The target is a response regulator, or possibly one domain of it, from the Rhizobium/Agrobacterium group. The binding site is a hydrophobic patch, formed by one face of a helix and a neighboring loop, with acidic side chains around its edges. The binder is a helical minibinder of 67 residues. All structures and binding effects described here are computed predictions, not experimental results.

Target sequence: MEKLRILLAEDEPLISIFFAELLVEMGYEVCAIEVTEDAAVEAATRLKPDLLIVDRHLKQGSGIVAVARILKEGPVSYIFMTGDRLVREEVPANAIILQKPFLDADVDQAIHAAMQAAGRPF

Starting binder sequence: SARLFRIFMRGLAAFQDIEDDEEFAERFREFLEEQDLTDEEFDLLDEALEPERKRRRARRAARAAAQ

Backbone model:
Amino acid sequence: MEKLRILLAEDEPLISIFFAELLVEMGYEVCAIEVTEDAAVEAATRLKPDLLIVDRHLKQGSGIVAVARILKEGPVSYIFMTGDRLVREEVPANAIILQKPFLDADVDQAIHAAMQAAGRPF
Amino acid sequence: SARLFRIFMRGLAAFQDIEDDEEFAERFREFLEEQDLTDEEFDLLDEALEPERKRRRARRAARAAAQ
């Protein structure tokens, strides 16, 4: 059974590495870790991940804009991460949001919700 | 390292409401001392704390400017 392939866009190096290791422990594949809007779009186009987990703010750009650009090339499941409290108006009404700080159960619930909303078994 | 992510996130959750940045850092480091960490593991989490402190200060400054 193939693992769910996740593109992670997070601009903090240590946190992205630790989070990627958590995702691998949970049974997922992290196929890319990117730090900028453009890099995330380029990696998603090349790698065609099953799921995007993207911070709202990236080093050079916006995770919200990155996801919008990626969606122009086809449907993909996504989750936004944020440290800010009031991001609802900037994202689609039913977008799945991981509010930092979060733990294993929050991550698992967000992934299941994002994949089930797209109608994708995994 | 998934353990380190969990420890870091628990520390953030426990102390996120502390406004004073120096008190936040002190409480976070005390929390880290209570975890069964090697010296290297402690240093990695302590290193990760400084970017978080910078973000906390920036978020506070942005909220003050928006008011």

On the target, the helix supplies Leu14, Ile15, Phe18, Phe19 and Leu22, and the loop supplies Pro101, Phe102 and Leu103. Glu21, Glu25 and Asp104 lie at one end of the site, and Glu10, Asp11, Glu12 and Asp84 at the other. The binder meets this surface with helices 1 and 3. Each round applies changes to the parent sequence, meaning the best binder so far, and is judged against it.

## Round 1

Ser1Gln + Leu12Tyr alters the N-terminal serine, which hydrogen-bonds to and rests against target Glu21, and a helix 1 leucine that lies on target Pro101. The calculation disfavors the pair. Tyr12 still meets Pro101, while Gln1 holds Glu21 only through a backbone hydrogen bond. Neither larger side chain finds a new partner, and the lost packing at the terminus may contribute.

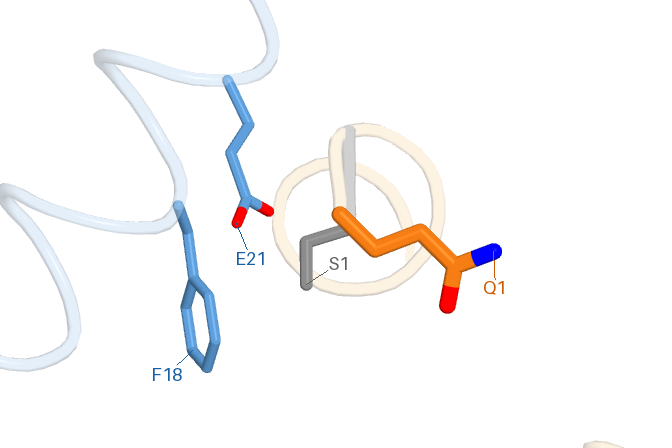
Ser1Gln beside target Phe18 and Glu21, with the old side chain in gray, the new one in orange and target residues in blue. The close-ups each come from a single predicted structure, whose polar contacts are dashed; a bond that most other predictions lack is treated as absent in the text.

## Round 2

Ser1Ala + Leu44Gln removes the serine hydroxyl near target Glu21 and replaces a helix 3 leucine that only grazes target Leu14 and Phe18. This is predicted to be harmful. Ala1 makes a backbone hydrogen bond to Glu21 and touches Phe18, and Gln44 stays at the fringe of the site. A polar amide may be a poor neighbor for these hydrophobic residues, though the serine could also be missed.

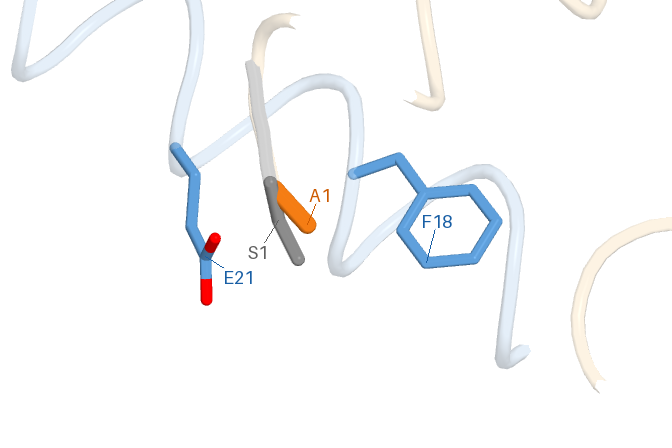
Ser1Ala with target Phe18 and Glu21.

## Round 3

In Ala2Leu + Leu45Phe, the helix 1 alanine being replaced sits against target Leu22 and Glu25, and the helix 3 leucine against target Phe18. The variant is strongly disfavored, and no reliable bound arrangement emerges. Both changes add bulk where the surfaces already meet, so crowding at either spot is plausible.

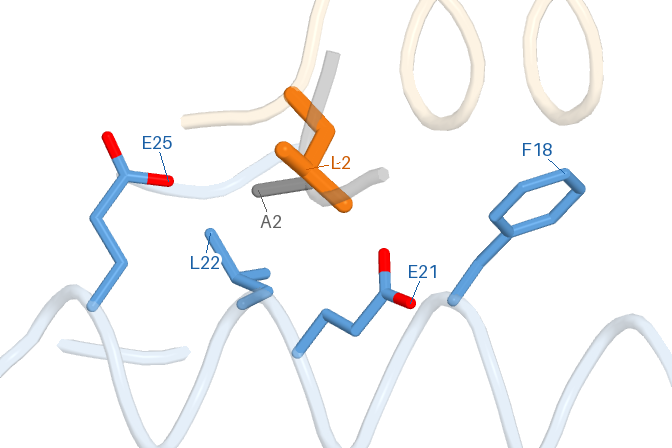
Ala2Leu with target Phe18, Glu21, Leu22 and Glu25.

## Round 4

Ser1Asn + Ala48Trp replaces the serine next to target Glu21 and a helix 3 alanine that touches target Leu14. The prediction is that this does harm. Asn1 retains just a backbone hydrogen bond to Glu21, and Trp48 covers both Leu14 and Ile15. Binder Arg10 and Leu44 gain contact with target Leu103 and Phe18, but binder Phe8 loses Ile15 and Leu45 loses Phe18. The large indole may be displacing existing packing.

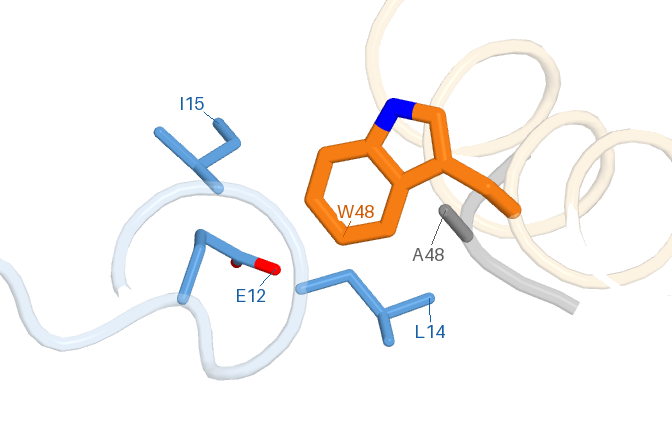
Ala48Trp with target Glu12, Leu14 and Ile15.

## Round 5

Arg27Leu + Arg57Leu swaps two arginines, in helices 2 and 3, that have no consistent contact with the target. The swap is predicted to be harmless but brings no benefit. Both leucines also stay clear of the target, which probably explains the indifference. Elsewhere, binder Arg10 comes to rest on target Leu103.

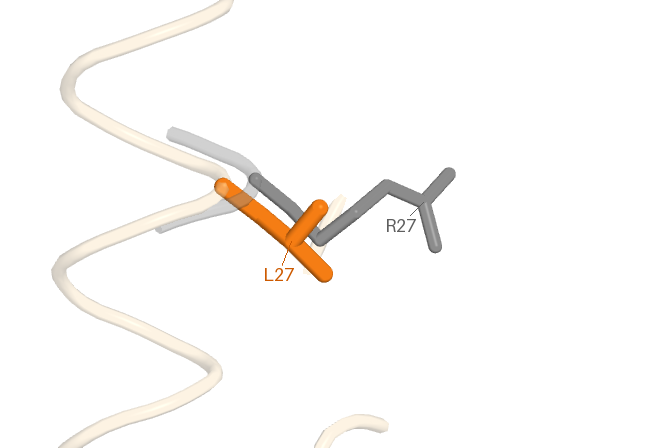
Arg27Leu, with no target residue near enough to draw.

## Round 6

Ala2Val + Leu44Arg changes the alanine against target Leu22 and Glu25, and the leucine that brushes target Leu14 and Phe18. The calculation heavily disfavors it and cannot place the binder with confidence. Valine is bulkier than alanine and less suited to a helix, while arginine brings a charge to a hydrophobic edge. Either could be responsible.

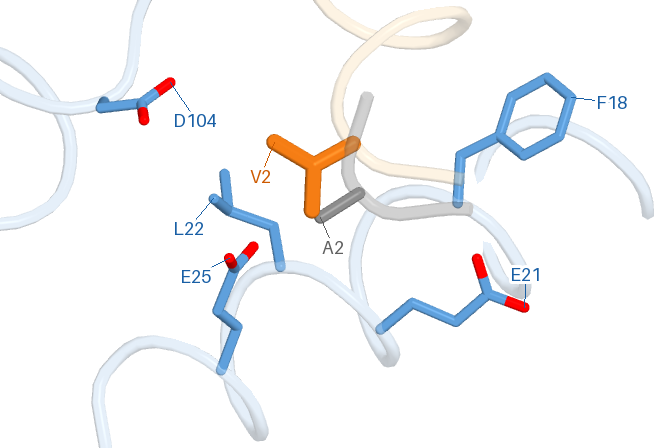
Ala2Val with target Phe18, Glu21, Leu22, Glu25 and Asp104.

## Round 7

Phe8Leu + Met9Ala shrinks two helix 1 residues, which lie on target Ile15 and Pro101 respectively. The result is predicted to be very harmful, and the binding mode becomes uncertain. Trimming both probably removes too much hydrophobic surface from the span between the target's helix and loop.

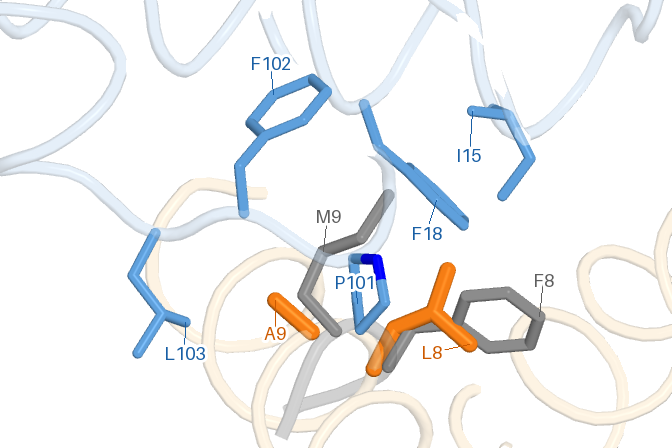
Phe8Leu + Met9Ala, overlaid on the parent's pose, with target Ile15, Phe18, Pro101, Phe102 and Leu103.

## Round 8

Arg6Glu + Met9Lys replaces the helix 1 arginine that forms salt bridges with target Glu25 and Asp104, along with the methionine on target Pro101. This pair is sharply disfavored and yields no dependable complex. Glutamate would face two like charges, and lysine would put a charge on a nonpolar ring, so both are suspects.

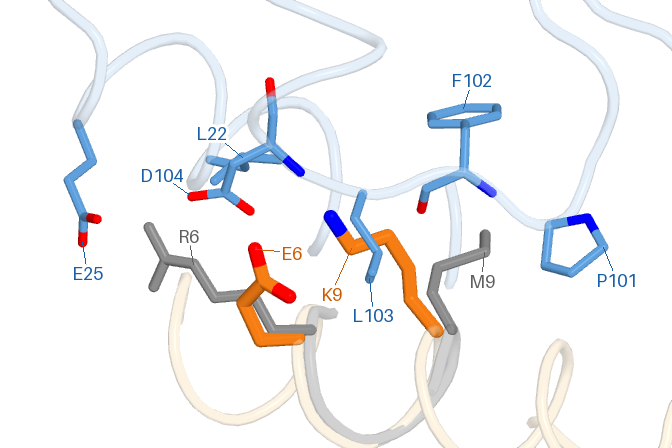
Arg6Glu + Met9Lys, overlaid on the parent's pose, with target Leu22, Glu25, Pro101, Phe102, Leu103 and Asp104.

## Round 9

Arg6Met + Ala13Arg takes away the arginine paired with target Glu25 and Asp104 and adds one farther along helix 1, where alanine touches target Pro101. The exchange is predicted to be harmful. Met6 lies against Leu103 and Asp104 without any salt bridge. Arg13 contacts Pro101 and Leu103, hydrogen-bonds to the Pro101 backbone and pairs with target Asp106. These additions apparently do not make up for the original charge pairing.

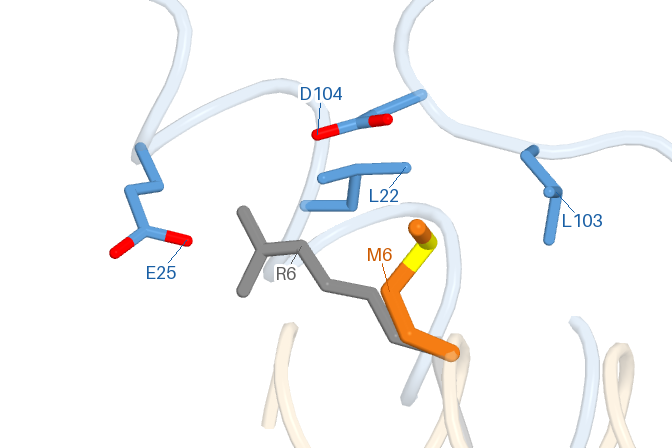
Arg6Met with target Leu22, Glu25, Leu103 and Asp104.

## Round 10

Ala13Ile + Ala48Val enlarges the alanines that touch target Pro101 and Leu14, respectively. The calculation rates the variant about level with the parent sequence, which is kept. Ile13 extends its reach to target Leu103, and Val48 to target Ile15. There seems to be room for both, but the added contact brings no net gain.

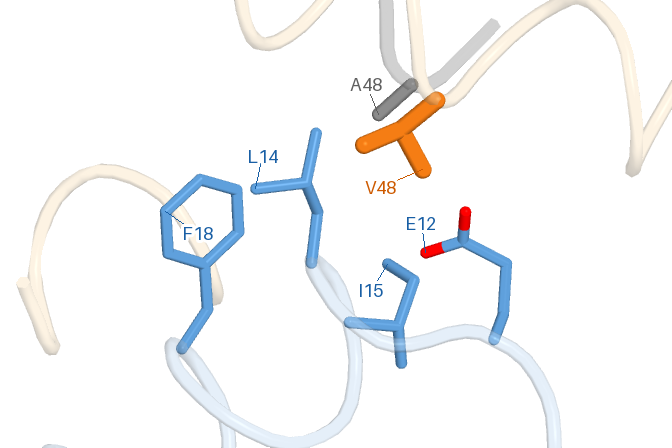
Ala48Val with target Glu12, Leu14, Ile15 and Phe18.

## Round 11

Phe5Leu + Arg6Ile alters adjacent helix 1 residues. The phenylalanine nestles among target Phe18, Phe19, Leu22 and Phe102, and the arginine bridges target Glu25 and Asp104. A large penalty is predicted, with no trustworthy placement of the binder. Isoleucine cannot form the salt bridges, and leucine offers the pocket less surface, but this round cannot separate the two effects.

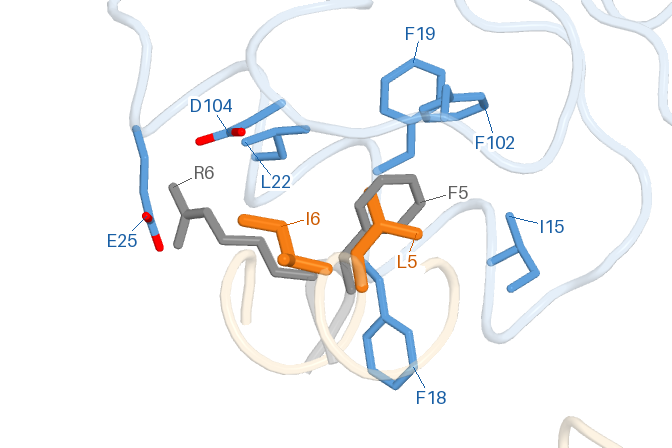
Phe5Leu + Arg6Ile with target Ile15, Phe18, Phe19, Leu22, Glu25, Phe102 and Asp104.

## Round 12

Phe5Leu + Glu47Met makes the same change among target Phe18, Phe19, Leu22 and Phe102, now with a helix 3 glutamate that leans on target Leu14. It is predicted to be neutral, so the parent sequence stays. Leu5 gives up Phe102, adds Ile15 and keeps the other three, while Met47 still touches Leu14. Leucine can evidently serve in this pocket, which points toward Arg6Ile in round 11, although Met47 could be masking a cost.

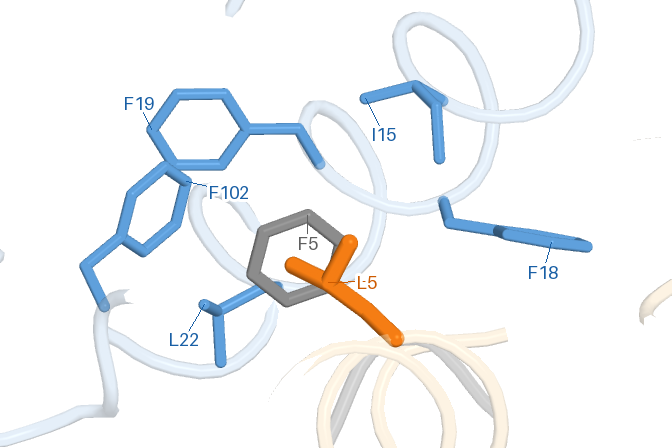
Phe5Leu with target Ile15, Phe18, Phe19, Leu22 and Phe102.

## Round 13

Glu34Gly + Arg55Lys changes a helix 2 glutamate with no lasting target contact and a helix 3 arginine that forms a salt bridge with target Asp11. The calculation favors this variant, and it becomes the parent sequence. Gly34 remains away from the interface, and Lys55 pairs with target Asp84 instead. Lysine may fit this acidic cluster better, or losing a glutamate may ease repulsion from an acidic target. Neither change is tested alone.

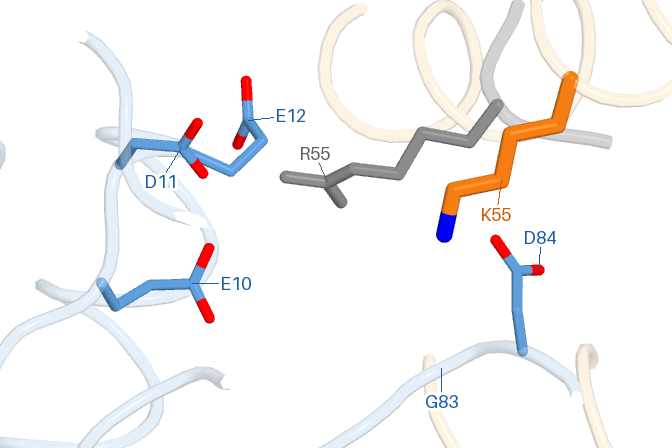
Arg55Lys with target Glu10, Asp11, Glu12, Gly83 and Asp84.

## Round 14

Ala25Val + Ala48Val puts valine at a helix 2 position that does not engage the target and at the position touching target Leu14. The combination is disfavored by the calculation. Val25 makes no steady contact, while Val48 meets target Glu12, Leu14 and Ile15. Binder Leu44 gains Phe18, and Lys55 pairs with Asp11 but also nears the like charge of target Lys100. The contacts give no clear explanation; Val25 may disturb the binder's own helix.

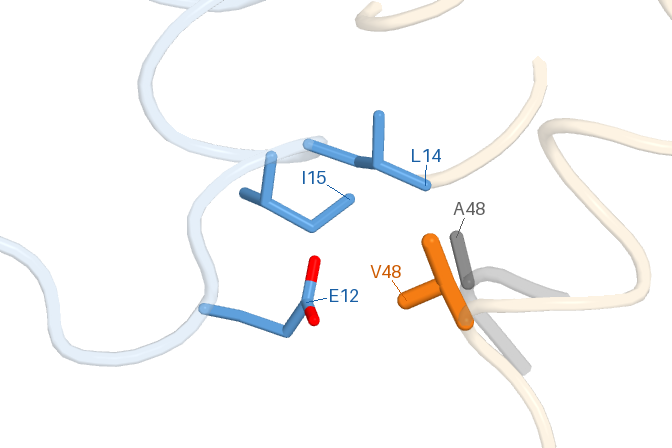
Ala48Val with target Glu12, Leu14 and Ile15.

## Round 15

Ala48Val + Pro51Ala again replaces the alanine on target Leu14, this time with a helix 3 proline that rests on target Glu12. The pair is predicted to be helpful, and both changes enter the parent sequence. Val48 spans Leu14 and Ile15, and Ala51 keeps the Glu12 contact. Binder Phe5, Gln16 and Leu44 pick up target Ile15, Pro101 and Phe18 respectively, while Ala2 loses Glu25.

Since Val48 also appears in a neutral and a disfavored variant, its company seems to matter. Removing a proline restores a backbone hydrogen-bond donor, which may let helix 3 settle more evenly onto the target.

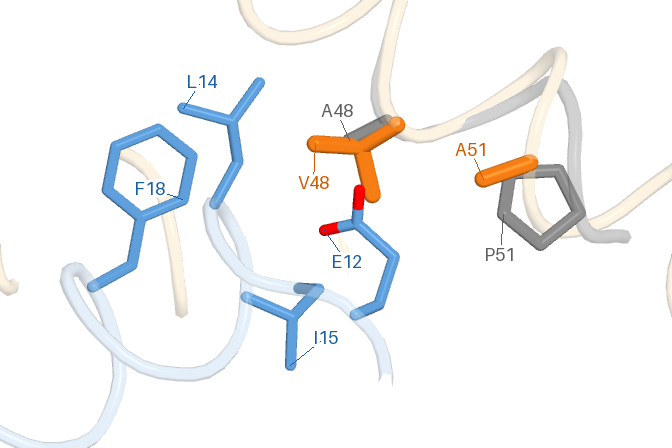
Ala48Val + Pro51Ala with target Glu12, Leu14, Ile15 and Phe18.

## Round 16

Ala2Tyr + Phe5Ile replaces the alanine against target Leu22 and the phenylalanine surrounded by target Ile15, Phe18, Phe19, Leu22 and Phe102. This is predicted to be severely harmful, leaving no convincing bound structure. As in rounds 3 and 6, a larger residue at position 2 accompanies loss of the binding mode, which suggests crowding. The β-branched isoleucine may also fit the pocket poorly.

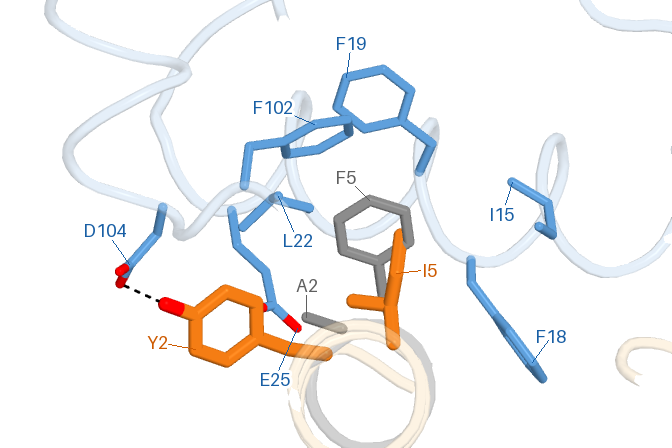
Ala2Tyr + Phe5Ile with target Ile15, Phe18, Phe19, Leu22, Glu25, Phe102 and Asp104.

## The resulting design

The best design comes from round 15 and carries Glu34Gly + Ala48Val + Pro51Ala + Arg55Lys. The calculation strongly favors it over the starting binder and models its interface with confidence. In this complex, binder Lys55 forms salt bridges with target Glu10 and Asp11 while lying close to Lys100, and binder Arg59 rests on target Asp84.

Final binder sequence: SARLFRIFMRGLAAFQDIEDDEEFAERFREFLEGQDLTDEEFDLLDEVLEAERKKRRARRAARAAAQ

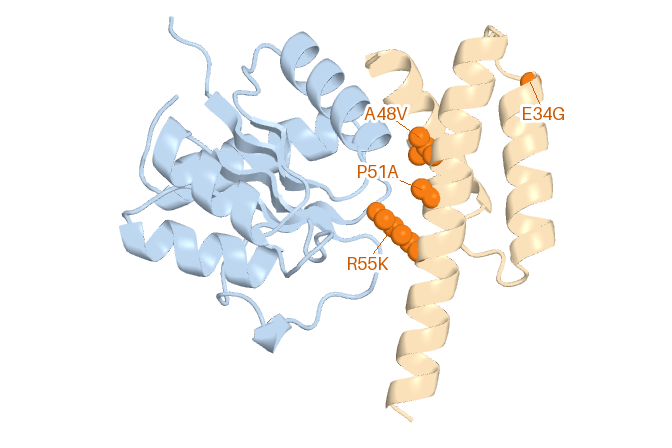
The whole final complex, with the target in pale blue, the binder in pale orange and side chains that differ from the start as orange spheres.

## What this target wants

The predictions favor a continuous hydrophobic face on binder helix 1. Phe5 fills the main pocket, with leucine tolerated in one pairing. Leu4 and Phe8 cover target Phe18 and Ile15, while Met9, Leu12 and Ala13 gather around target Pro101. On helix 3, the favored arrangement is Leu44, Leu45 and a modestly sized Val48 over target Leu14, Ile15 and Phe18, with alanine replacing proline at position 51.

The predictions also favor a positive charge at each acidic end of the site: binder Arg6 between target Glu25 and Asp104, and Lys55 among target Glu10, Asp11 and Asp84.

Because the changes come in pairs, the cautions are inferences. Every variant that enlarges binder Ala2, replaces Ser1, Arg6 or Met9, or makes position 44 polar is disfavored. So are those that put a bulky aromatic at position 45 or 48, where the new ring may crowd the existing packing.